The target is a RidA family protein from Betaproteobacteria, and the binder is an antibody Fv, a heavy and a light variable domain. RidA proteins are best known for clearing reactive enamines and imines. Nothing here has been measured in a lab: the structures are computed, and each effect is called from a structure prediction model's own judgement of the interface.

Target sequence: MGVVAPGSRLVFVAGQGGETEDGRLPPDFSGQARQALANLCVALAAAGAEPADVVKLTVLIVDHDETRLRVLGEALDRVWGAAMKPTCTLIPVPRLALDGMLFEVEALAALPA

Starting design: VH: EVQLLESGGDLIQPGGSLRLSCAASGVTRRIRYMSWVRQAPGKGLEWVSIIWEGGDTYYADSVKGRFTISRDNSKNTLYLQMHSLRAEDTAVYYCARIRFLYSMDVWGKGTTVTVSS VL: DIVMTQSPSFLSASVGDRVTITCRASQGDDYWFAWYQQKPGKAPKLLIQAAYILASGVPSRFSGSGSGTEFTLTISSLQPEDFATYYCQQGYDFPLTFGQGTKVEIK

Backbone model:
């Protein structure tokens, strides 16, 4: 459960795909998930936030299965640790915005007043 | 600004035990991730262990089973309990605050552990 | 384990020179890298976070660049206080690992 204190400043981070700085998509799901979470971290930093400020994640996965669920869990663990992950909804989707995209993550963060 | 101060380093014989402490001051937001990094004399940096705020831990293979990282959030203090010390554990031990993508933005001054017979 | 290889291991340069240190990771990708400066007898100091982001209080002559598994720390105009050893570090996977270090000497 995530609880936002009164007076908090809310940060809405648009969906982040797994594209590298040069626009390349890693060929595998794990690579895309790790890169998307890194892109999320950089976007949070631009707003003065950090992963610890995230209260909600939404993850969109193409061709979801329990192998990809495990890969997602490992990727989240690398950013937050197993016990401190934000609340997260996983939505299996038929496809994402661009060909080859397998993973997208968006976040809601809260900063202190 | 956050400041970190290690203590507890000493000269000890192989097989001995030692507990290091790292006190954090100037803390305005909870420190979510803390780490120990060591540096043997004249050598590079070696990551030792990490602890998340929720208590999850990871260890370098060289210290697994011998070292235990822990924290007391009420005191803003990080600990490293070391057992079965070996000569190769001789190093300056730093505590560090971890930020996103595992960069370490605040470091203590270090405490020296010397393991020698 | 992800191996971090820095080049060069030693570098001698004059005040005012542009200095470049390269780090190659055996695995990883954008943003998972940091750079540290360590002066003799002192703790390391974070210079660059997420491969590109200058840490608070670090002079603007320092910058990070690169892509994939090859990353570069640049000092645009070397100053006497930049005599130090520089380390890269990856956060992509455990165990966290550092490069072997690059010692920068002032001529």
């Amino acid at each position: 459960m995530g609880v936002v204190a009164p007076g908090s400043r809310l940060v809405f981070v648009a969906g982040q795909g797994g594209e590298t700085e040069d626009g390349r998509l890693p060929p595998d799901f794990s690579g895309q998930a790790r890169q998307a979470l890194a892109n999320l971290c950089v976007a949070l930093a631009a707003a003065g936030a950090e992963p610890a400020d995230v209260v909600k994640l939404t993850v969109l996965i193409v061709d979801h299965d329990e192998t990809r669920l495990r890969v997602l869990g490992e990727a989240l663990d690398r950013v937050w640790g197993a016990a401190m992950k934000p609340t997260c909804t996983l939505i299996p989707v038929p496809r994402l915005a661009l060909d080859g995209m397998l993973f997208e993550v968006e976040a809601l963060a809260a900063l202190p007043a | 600004e956050v400041q970190l101060l290690e203590s507890g380093g000493d000269l000890i014989q192989p097989g001995g035990s030692l507990r290091l402490s790292c006190a954090a001051s100037g803390v305005t937001r909870r420190i979510r991730y803390m780490s120990w990094v060591r540096q043997a004399p004249g050598k590079g940096l070696e990551w030792v262990s990490i602890i998340w705020e929720g208590g999850d831990t990871y260890y370098a293979d060289s210290v697994k089973g011998r070292f235990t990282i822990s924290r007391d959030n009420s005191k803003n203090t990080l600990y490293l309990q070391m057992h079965s010390l070996r000569a190769e554990d001789t190093a300056v031990y730093y505590c560090a605050r971890i930020r996103f993508l595992y960069s370490m933005d605040v470091w203590g001054k270090g405490t020296t552990v010397t393991v020698s017979s | 384990d992800i191996v971090m290889t820095q080049s060069p291991s030693f570098l001698s340069a004059s005040v005012g020179d542009r200095v470049t240190i390269t780090c190659r990771a055996s695995q990883g990708d954008d943003y998972w890298f940091a750079w540290y400066q360590q002066k003799p007898g002192k703790a390391p100091k974070l210079l660059i976070q997420a491969a590109y982001i200058l840490a608070s209080g670090v002079p603007s002559r320092f910058s990070g660049s690169g892509s994939g598994t090859e990353f570069t720390l640049t000092i645009s105009s070397l100053q006497p206080e930049d005599f130090a050893t520089y380390y890269c570090q990856q956060g992509y996977d455990f165990p966290l690992t550092f490069g072997q270090g690059t010692k920068v000497e002032i001529k």

Residues are numbered sequentially along each chain, not by an antibody scheme.

In the starting model, the heavy chain covers most of the site. Its first loop points R29 at the target's acidic E50 and D53, and hydrogen-bonds through Y33 to the backbone of V79. In its second loop, W52 rests on the target's G81, and D56 hydrogen-bonds to the backbone of A82. In its third loop, R99 pairs with E50, F100 and L101 lie on a greasy helix face around A38, C41 and A45, and Y102 meets R78.

The light chain holds the other edge. Its D29, D30, Y31 and W32 lie near the target's T20, E21, R24, R34 and A38, while Y92 and D93 reach R34 and R78.

Each round changes the parent sequence, meaning the best design so far.

## Round 1: heavy Y102R

This round makes one change, heavy Y102R. The modelled interaction gets much weaker, so the parent sequence stays. Y102 rests on the target's R78 and hydrogen-bonds to its backbone; the model can't place R102 with confidence. A likely reason is charge, since the new arginine faces another arginine.

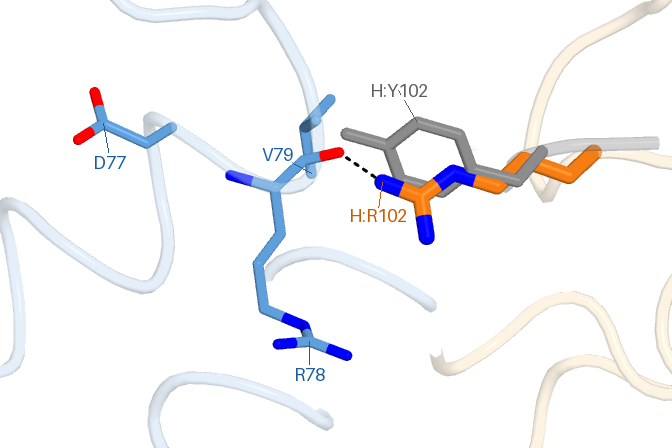
Heavy Y102R beside the target's D77, R78 and V79, with the old side chain in gray, the new one in orange and the target's residues in blue. Only one of the repeated predictions is pictured each time, with dashes for its possible hydrogen bonds; some don't hold up in repeat predictions, and the text doesn't count them.

## Round 2: heavy F100S and light D30S

Heavy F100S is paired with light D30S. Predicted affinity is about level with the parent sequence, which is kept. S100 still touches the target's C41 and P51 but loses A45. S30 keeps the hydrogen bond to the backbone of E21 and gives up contact with T20. Elsewhere, heavy R29 loses its salt bridge with E50. Perhaps the large ring at heavy 100 was adding little, though the paired change blurs that reading.

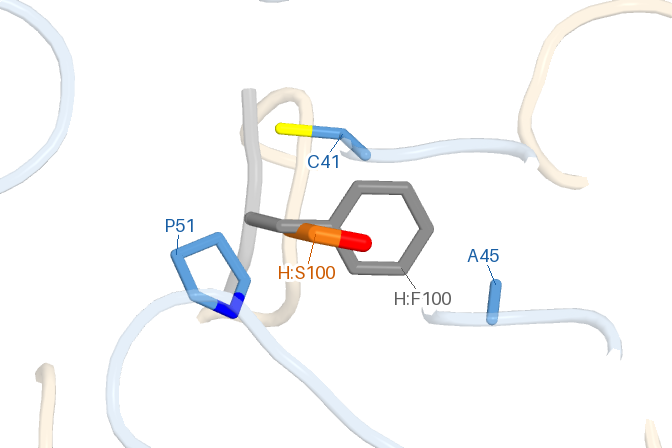
Heavy F100S beside the target's C41, A45 and P51.

## Round 3: heavy G54L and light Y92Q

The changes are heavy G54L and light Y92Q. Predicted affinity is lower, and neither is carried forward. G54 only grazes the target's A83 and M84, while Y92 lies against R34 and hydrogen-bonds to R78 through its own backbone. Neither new side chain gets a confident position. Glutamine has no aromatic ring to lay on R34, which may contribute, but the two changes can't be separated.

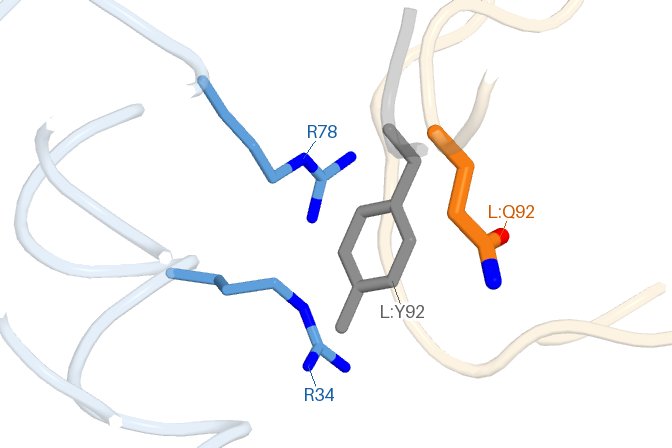
Light Y92Q beside the target's R34 and R78.

## Round 4: light D29S

Light D29S is tested alone. The modelled interaction is essentially unchanged, and the parent sequence stays. D29 touches the target's T20 and forms a salt bridge with R24; S29 instead hydrogen-bonds to Q35. One polar contact seems to stand in for another, so this aspartate looks replaceable.

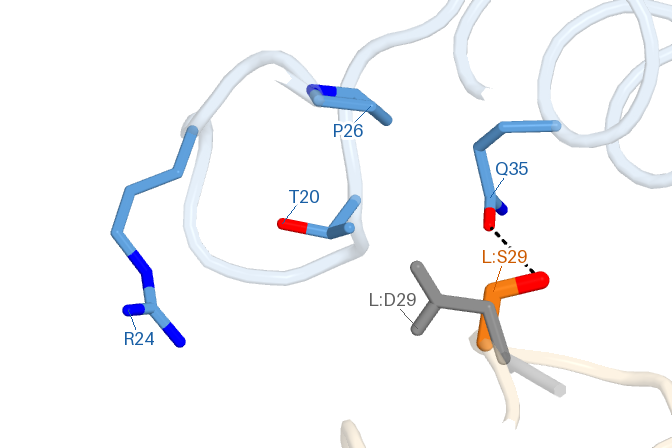
Light D29S beside the target's T20, R24, P26 and Q35.

## Round 5: heavy F100L

Heavy F100L is the only change. The modelled interaction gets far stronger, and this design becomes the parent sequence. F100 sat on the target's C41, A45 and P51; L100 covers C41, V42 and A45. A compact, greasy side chain probably suits these small, mostly nonpolar neighbors better than a bulky ring. Heavy R32 also gains salt bridges with E50 and D53.

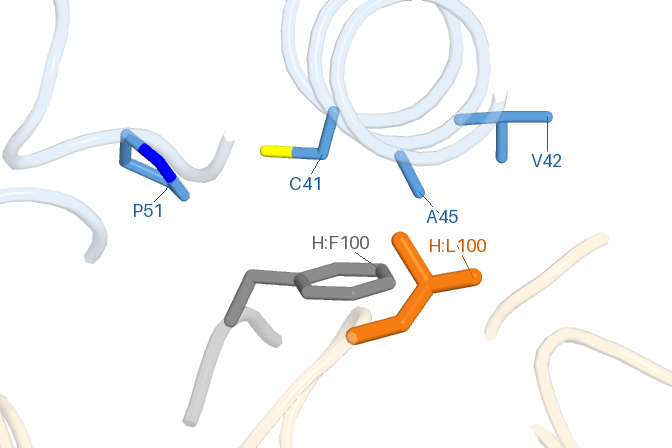
Heavy F100L beside the target's C41, V42, A45 and P51.

## Round 6: heavy D56F and light F94V

Here heavy D56F comes with light F94V. Predicted affinity is much lower, and the parent sequence holds. D56 rests on the target's G81 and A82 and hydrogen-bonds to the backbone of A82 and A83, whereas F94 only brushes R78. Neither replacement is placed with confidence. Phenylalanine's bulk may be awkward at heavy 56, but F94V could share the blame.

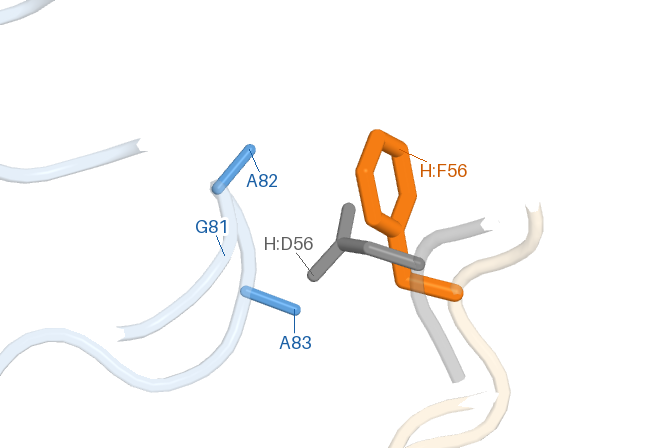
Heavy D56F beside the target's G81, A82 and A83.

## Round 7: heavy D56F and light D30N

Heavy D56F returns, this time with light D30N. The modelled interaction is weaker, so both changes are dropped. F56 now has a clear position on the target's G81 and A82, without the aspartate's hydrogen bonds. N30 hardly reaches E21, where D30 had hydrogen-bonded to the backbone, and light D29 loses its salt bridge with R24. The contacts don't show which change costs more.

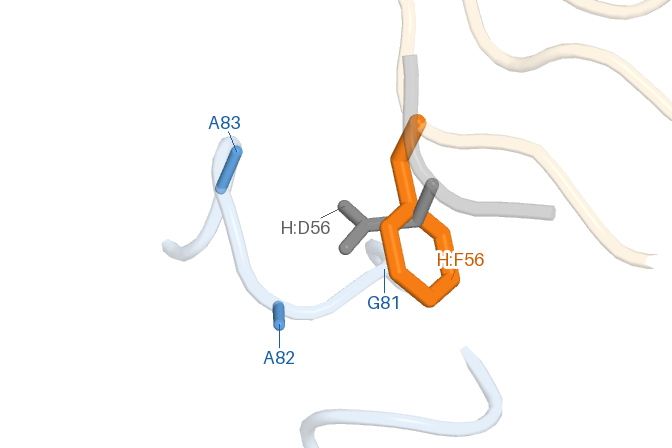
Heavy D56F, as modelled alongside light D30N, beside the target's G81, A82 and A83.

## Round 8: heavy Y33W and heavy Y102F

Two heavy-chain aromatics change, Y33W and Y102F. Predicted affinity falls sharply, and the parent sequence stays. Y33 lightly touches a patch from the target's E50 to W80; W33 shifts toward D77, R78, V79 and G81, again only lightly. F102 lies on R78 but loses the hydrogen bond to its backbone, as expected without a hydroxyl. Heavy R32 also loses its salt bridge with D53.

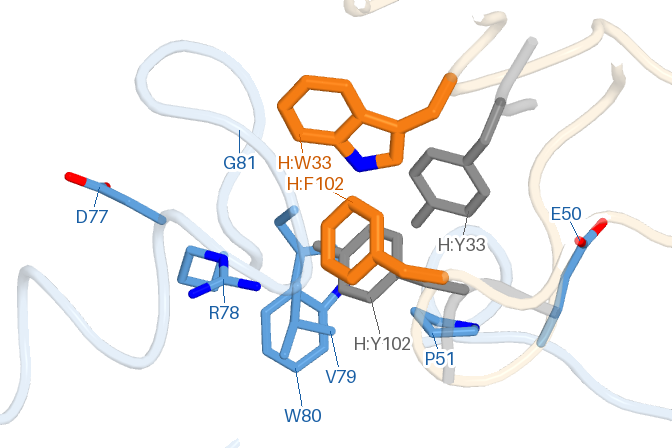
Heavy Y33W and heavy Y102F beside the target's E50, P51, D77, R78, V79, W80 and G81.

## Round 9: heavy Y33F and heavy G54I

Heavy Y33F joins heavy G54I. The modelled interaction gets weaker, and neither change is kept. F33 still makes only light contact, with the target's R78, V79 and W80. I54 gains real contact with A83 and M84, yet heavy R32 loses its salt bridges with E50 and D53. Extra bulk at 54 may disturb the fit, though the pairing leaves this open.

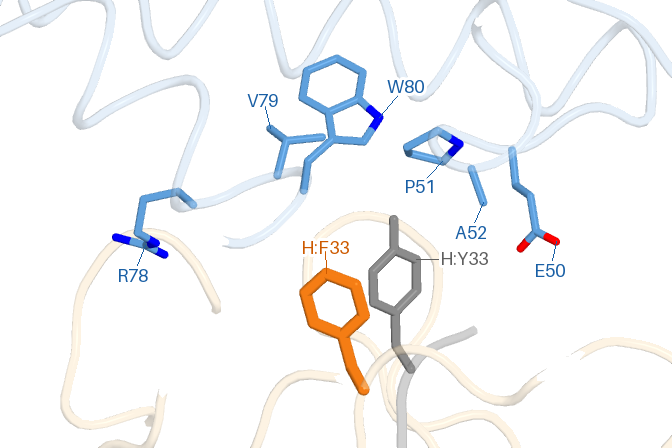
Heavy Y33F beside the target's E50, P51, A52, R78, V79 and W80.

## Round 10: heavy D56A

Heavy D56A is tried alone. Predicted affinity barely moves, and the parent sequence remains. A56 keeps contact with the target's G81 but drops A82 and both backbone hydrogen bonds. Those bonds therefore seem to count for little, which makes phenylalanine's size the likelier problem in the earlier D56F rounds.

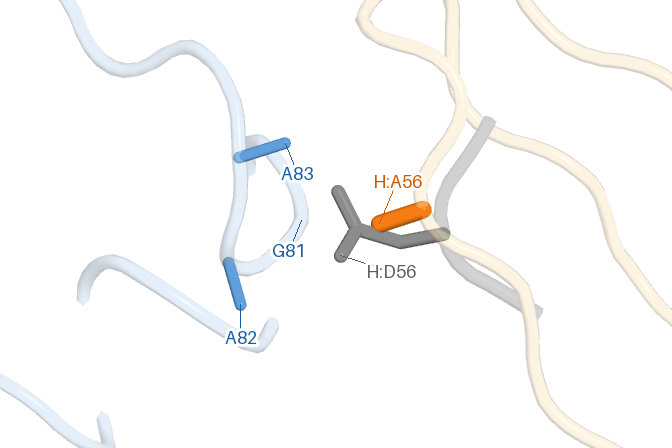
Heavy D56A beside the target's G81, A82 and A83.

## Round 11: light Y31W and light Y92P

Both changes are in the light chain, Y31W and Y92P. The modelled interaction becomes much weaker, and the parent sequence stands. Y31 hydrogen-bonds to the target's E21 and covers A38, N39 and V42; W31 turns to T20, E21 and Q35. P92 touches R78 but loses the backbone hydrogen bonds to R34 and R78, perhaps because proline's backbone is less able to form them. The whole binder also shifts on the target, so no single contact explains the drop.

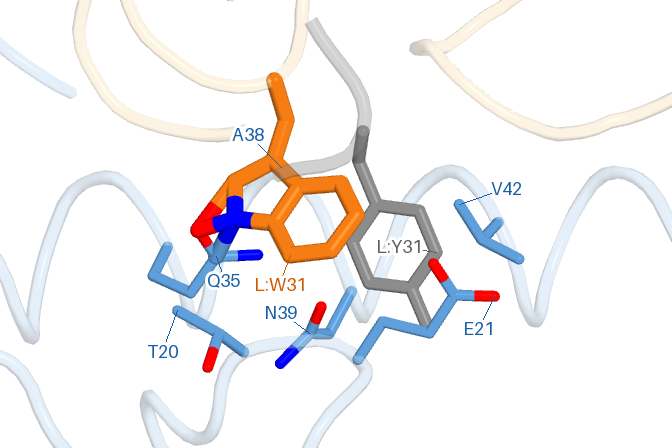
Light Y31W beside the target's T20, E21, Q35, A38, N39 and V42.

## Round 12: heavy R32L and heavy R99Y

Two heavy-chain arginines are replaced, by R32L and R99Y. Predicted affinity is higher, and the pair enters the parent sequence. This is surprising on charge alone: R32 had salt bridges with the target's E50 and D53, and R99 had one with E50. L32 now lies on P51 and W80, and Y99 on E50. Leucine may suit the nonpolar side of this patch, but the round can't say which change helps.

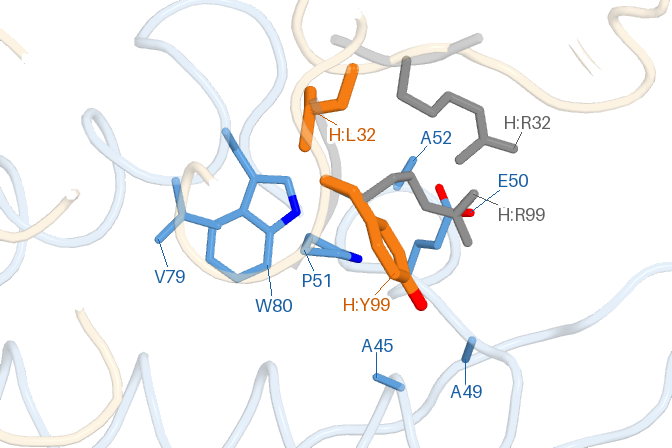
Heavy R32L and heavy R99Y beside the target's A45, A49, E50, P51, A52, V79 and W80.

## Round 13: heavy L32R and heavy Y33W

Heavy L32R restores the original arginine, alongside heavy Y33W. The modelled interaction gets far weaker, and the parent sequence is kept. R32 recovers its salt bridge with the target's D53, while W33 settles on P51 and W80. In exchange, hydrogen bonds from heavy R29, R30 and W52 disappear. Tryptophan's extra size may push neighbors aside, but L32R can't be ruled out as the cause.

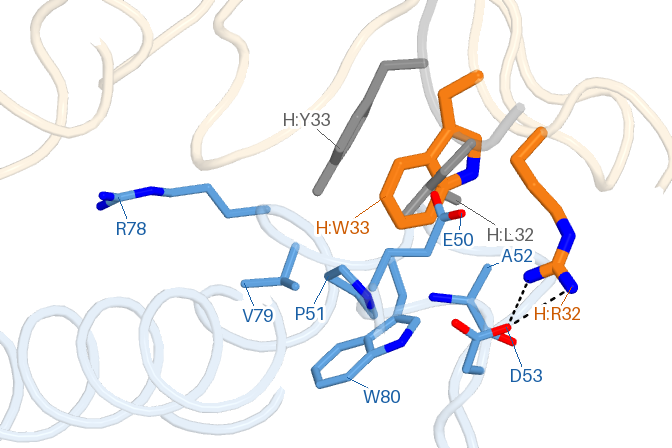
Heavy L32R and heavy Y33W beside the target's E50, P51, A52, D53, R78, V79 and W80.

## Round 14: heavy G54N

Heavy G54N is a single change. Predicted affinity drops heavily, and glycine stays. N54 actually gains contact with the target's G81, A83 and M84. Around it, though, W52 loses a hydrogen bond to the backbone of V79, E53 leaves M84 and D56 leaves G81. Even a modest side chain here seems to crowd its neighbors.

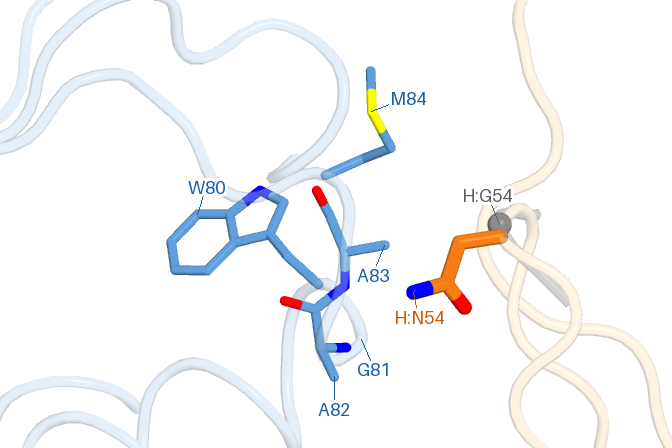
Heavy G54N beside the target's W80, G81, A82, A83 and M84.

## Round 15: heavy Y99R and light Y31I

Heavy Y99R brings back the starting residue, together with light Y31I. The modelled interaction gets stronger, and both changes join the parent sequence. R99 stays against the target's E50 and regains its salt bridge, a natural match of opposite charges. I31 touches Q35 and A38 but gives up the hydrogen bond to E21. The gain belongs to the pair, as neither change is tested alone.

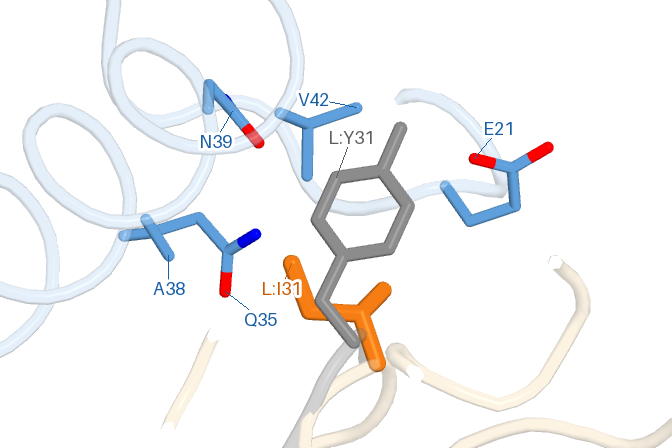
Light Y31I beside the target's E21, Q35, A38, N39 and V42.

## Round 16: heavy R29H and heavy Y102Q

The changes are heavy R29H and heavy Y102Q. Predicted affinity is lower, and the parent sequence stays. R29 forms salt bridges with the target's E50 and D53; H29 only hovers near them, plausibly because histidine is shorter and mostly uncharged. Q102 makes slight contact with R78, without the tyrosine's hydrogen bond. Either loss could matter.

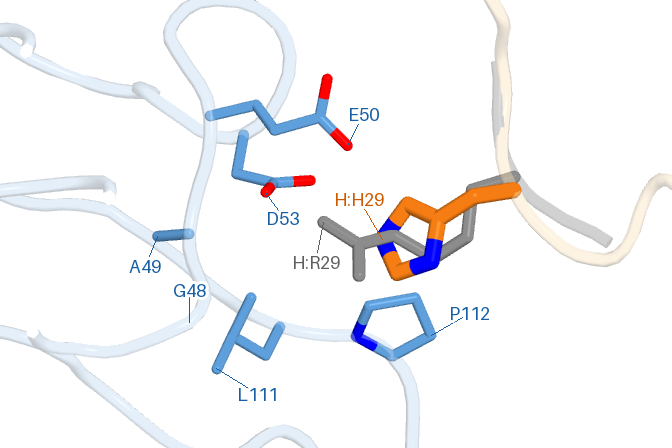
Heavy R29H beside the target's G48, A49, E50, D53, L111 and P112.

## The best design

The best design is the parent sequence left by round 15. It differs from the start by heavy R32L, heavy F100L and light Y31I, and its modelled interaction is far stronger than the starting design's.

Final design: VH: EVQLLESGGDLIQPGGSLRLSCAASGVTRRILYMSWVRQAPGKGLEWVSIIWEGGDTYYADSVKGRFTISRDNSKNTLYLQMHSLRAEDTAVYYCARIRLLYSMDVWGKGTTVTVSS VL: DIVMTQSPSFLSASVGDRVTITCRASQGDDIWFAWYQQKPGKAPKLLIQAAYILASGVPSRFSGSGSGTEFTLTISSLQPEDFATYYCQQGYDFPLTFGQGTKVEIK

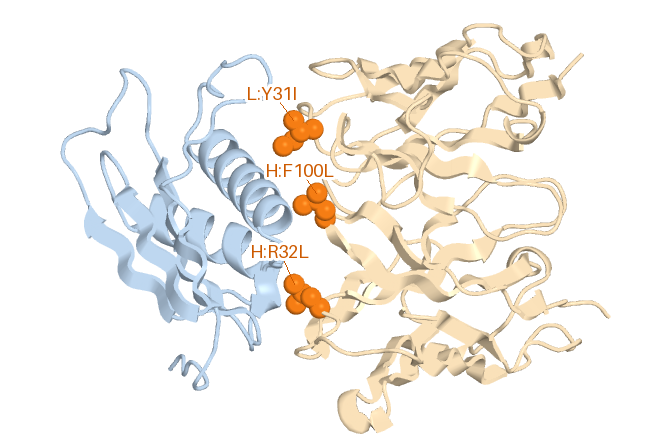
The whole final complex, with the target in pale blue, the binder in pale orange and the side chains that differ from the start as orange spheres.

## What this target wants from a binder

The predictions favor a compact, greasy side chain at heavy 100, against the target's C41, V42 and A45. This is the clearest lesson, because leucine is tested there alone and gains a lot. Heavy 102 favors tyrosine, which both touches R78 and hydrogen-bonds to its backbone. Arginine alone does badly there, and phenylalanine and glutamine appear only in pairs that lose.

Near the target's E50 and D53, positive charge looks useful at heavy 29 and 99, but not everywhere: leucine at heavy 32 belongs to a winning pair. Heavy 33 is best left as tyrosine, since phenylalanine and tryptophan appear only in weaker designs. Heavy 54 should stay glycine. Asparagine alone hurts badly, and the losing pairs with leucine and isoleucine agree.

Heavy 56 and light 29 are more tolerant, taking alanine and serine respectively with little predicted change, though phenylalanine at heavy 56 is best avoided. On the light chain, isoleucine at 31 looks promising and tyrosine at 92 worth keeping, but both rest on paired changes. More contacts did not reliably mean a better prediction, so a new side chain should be judged by what it does to its neighbors too.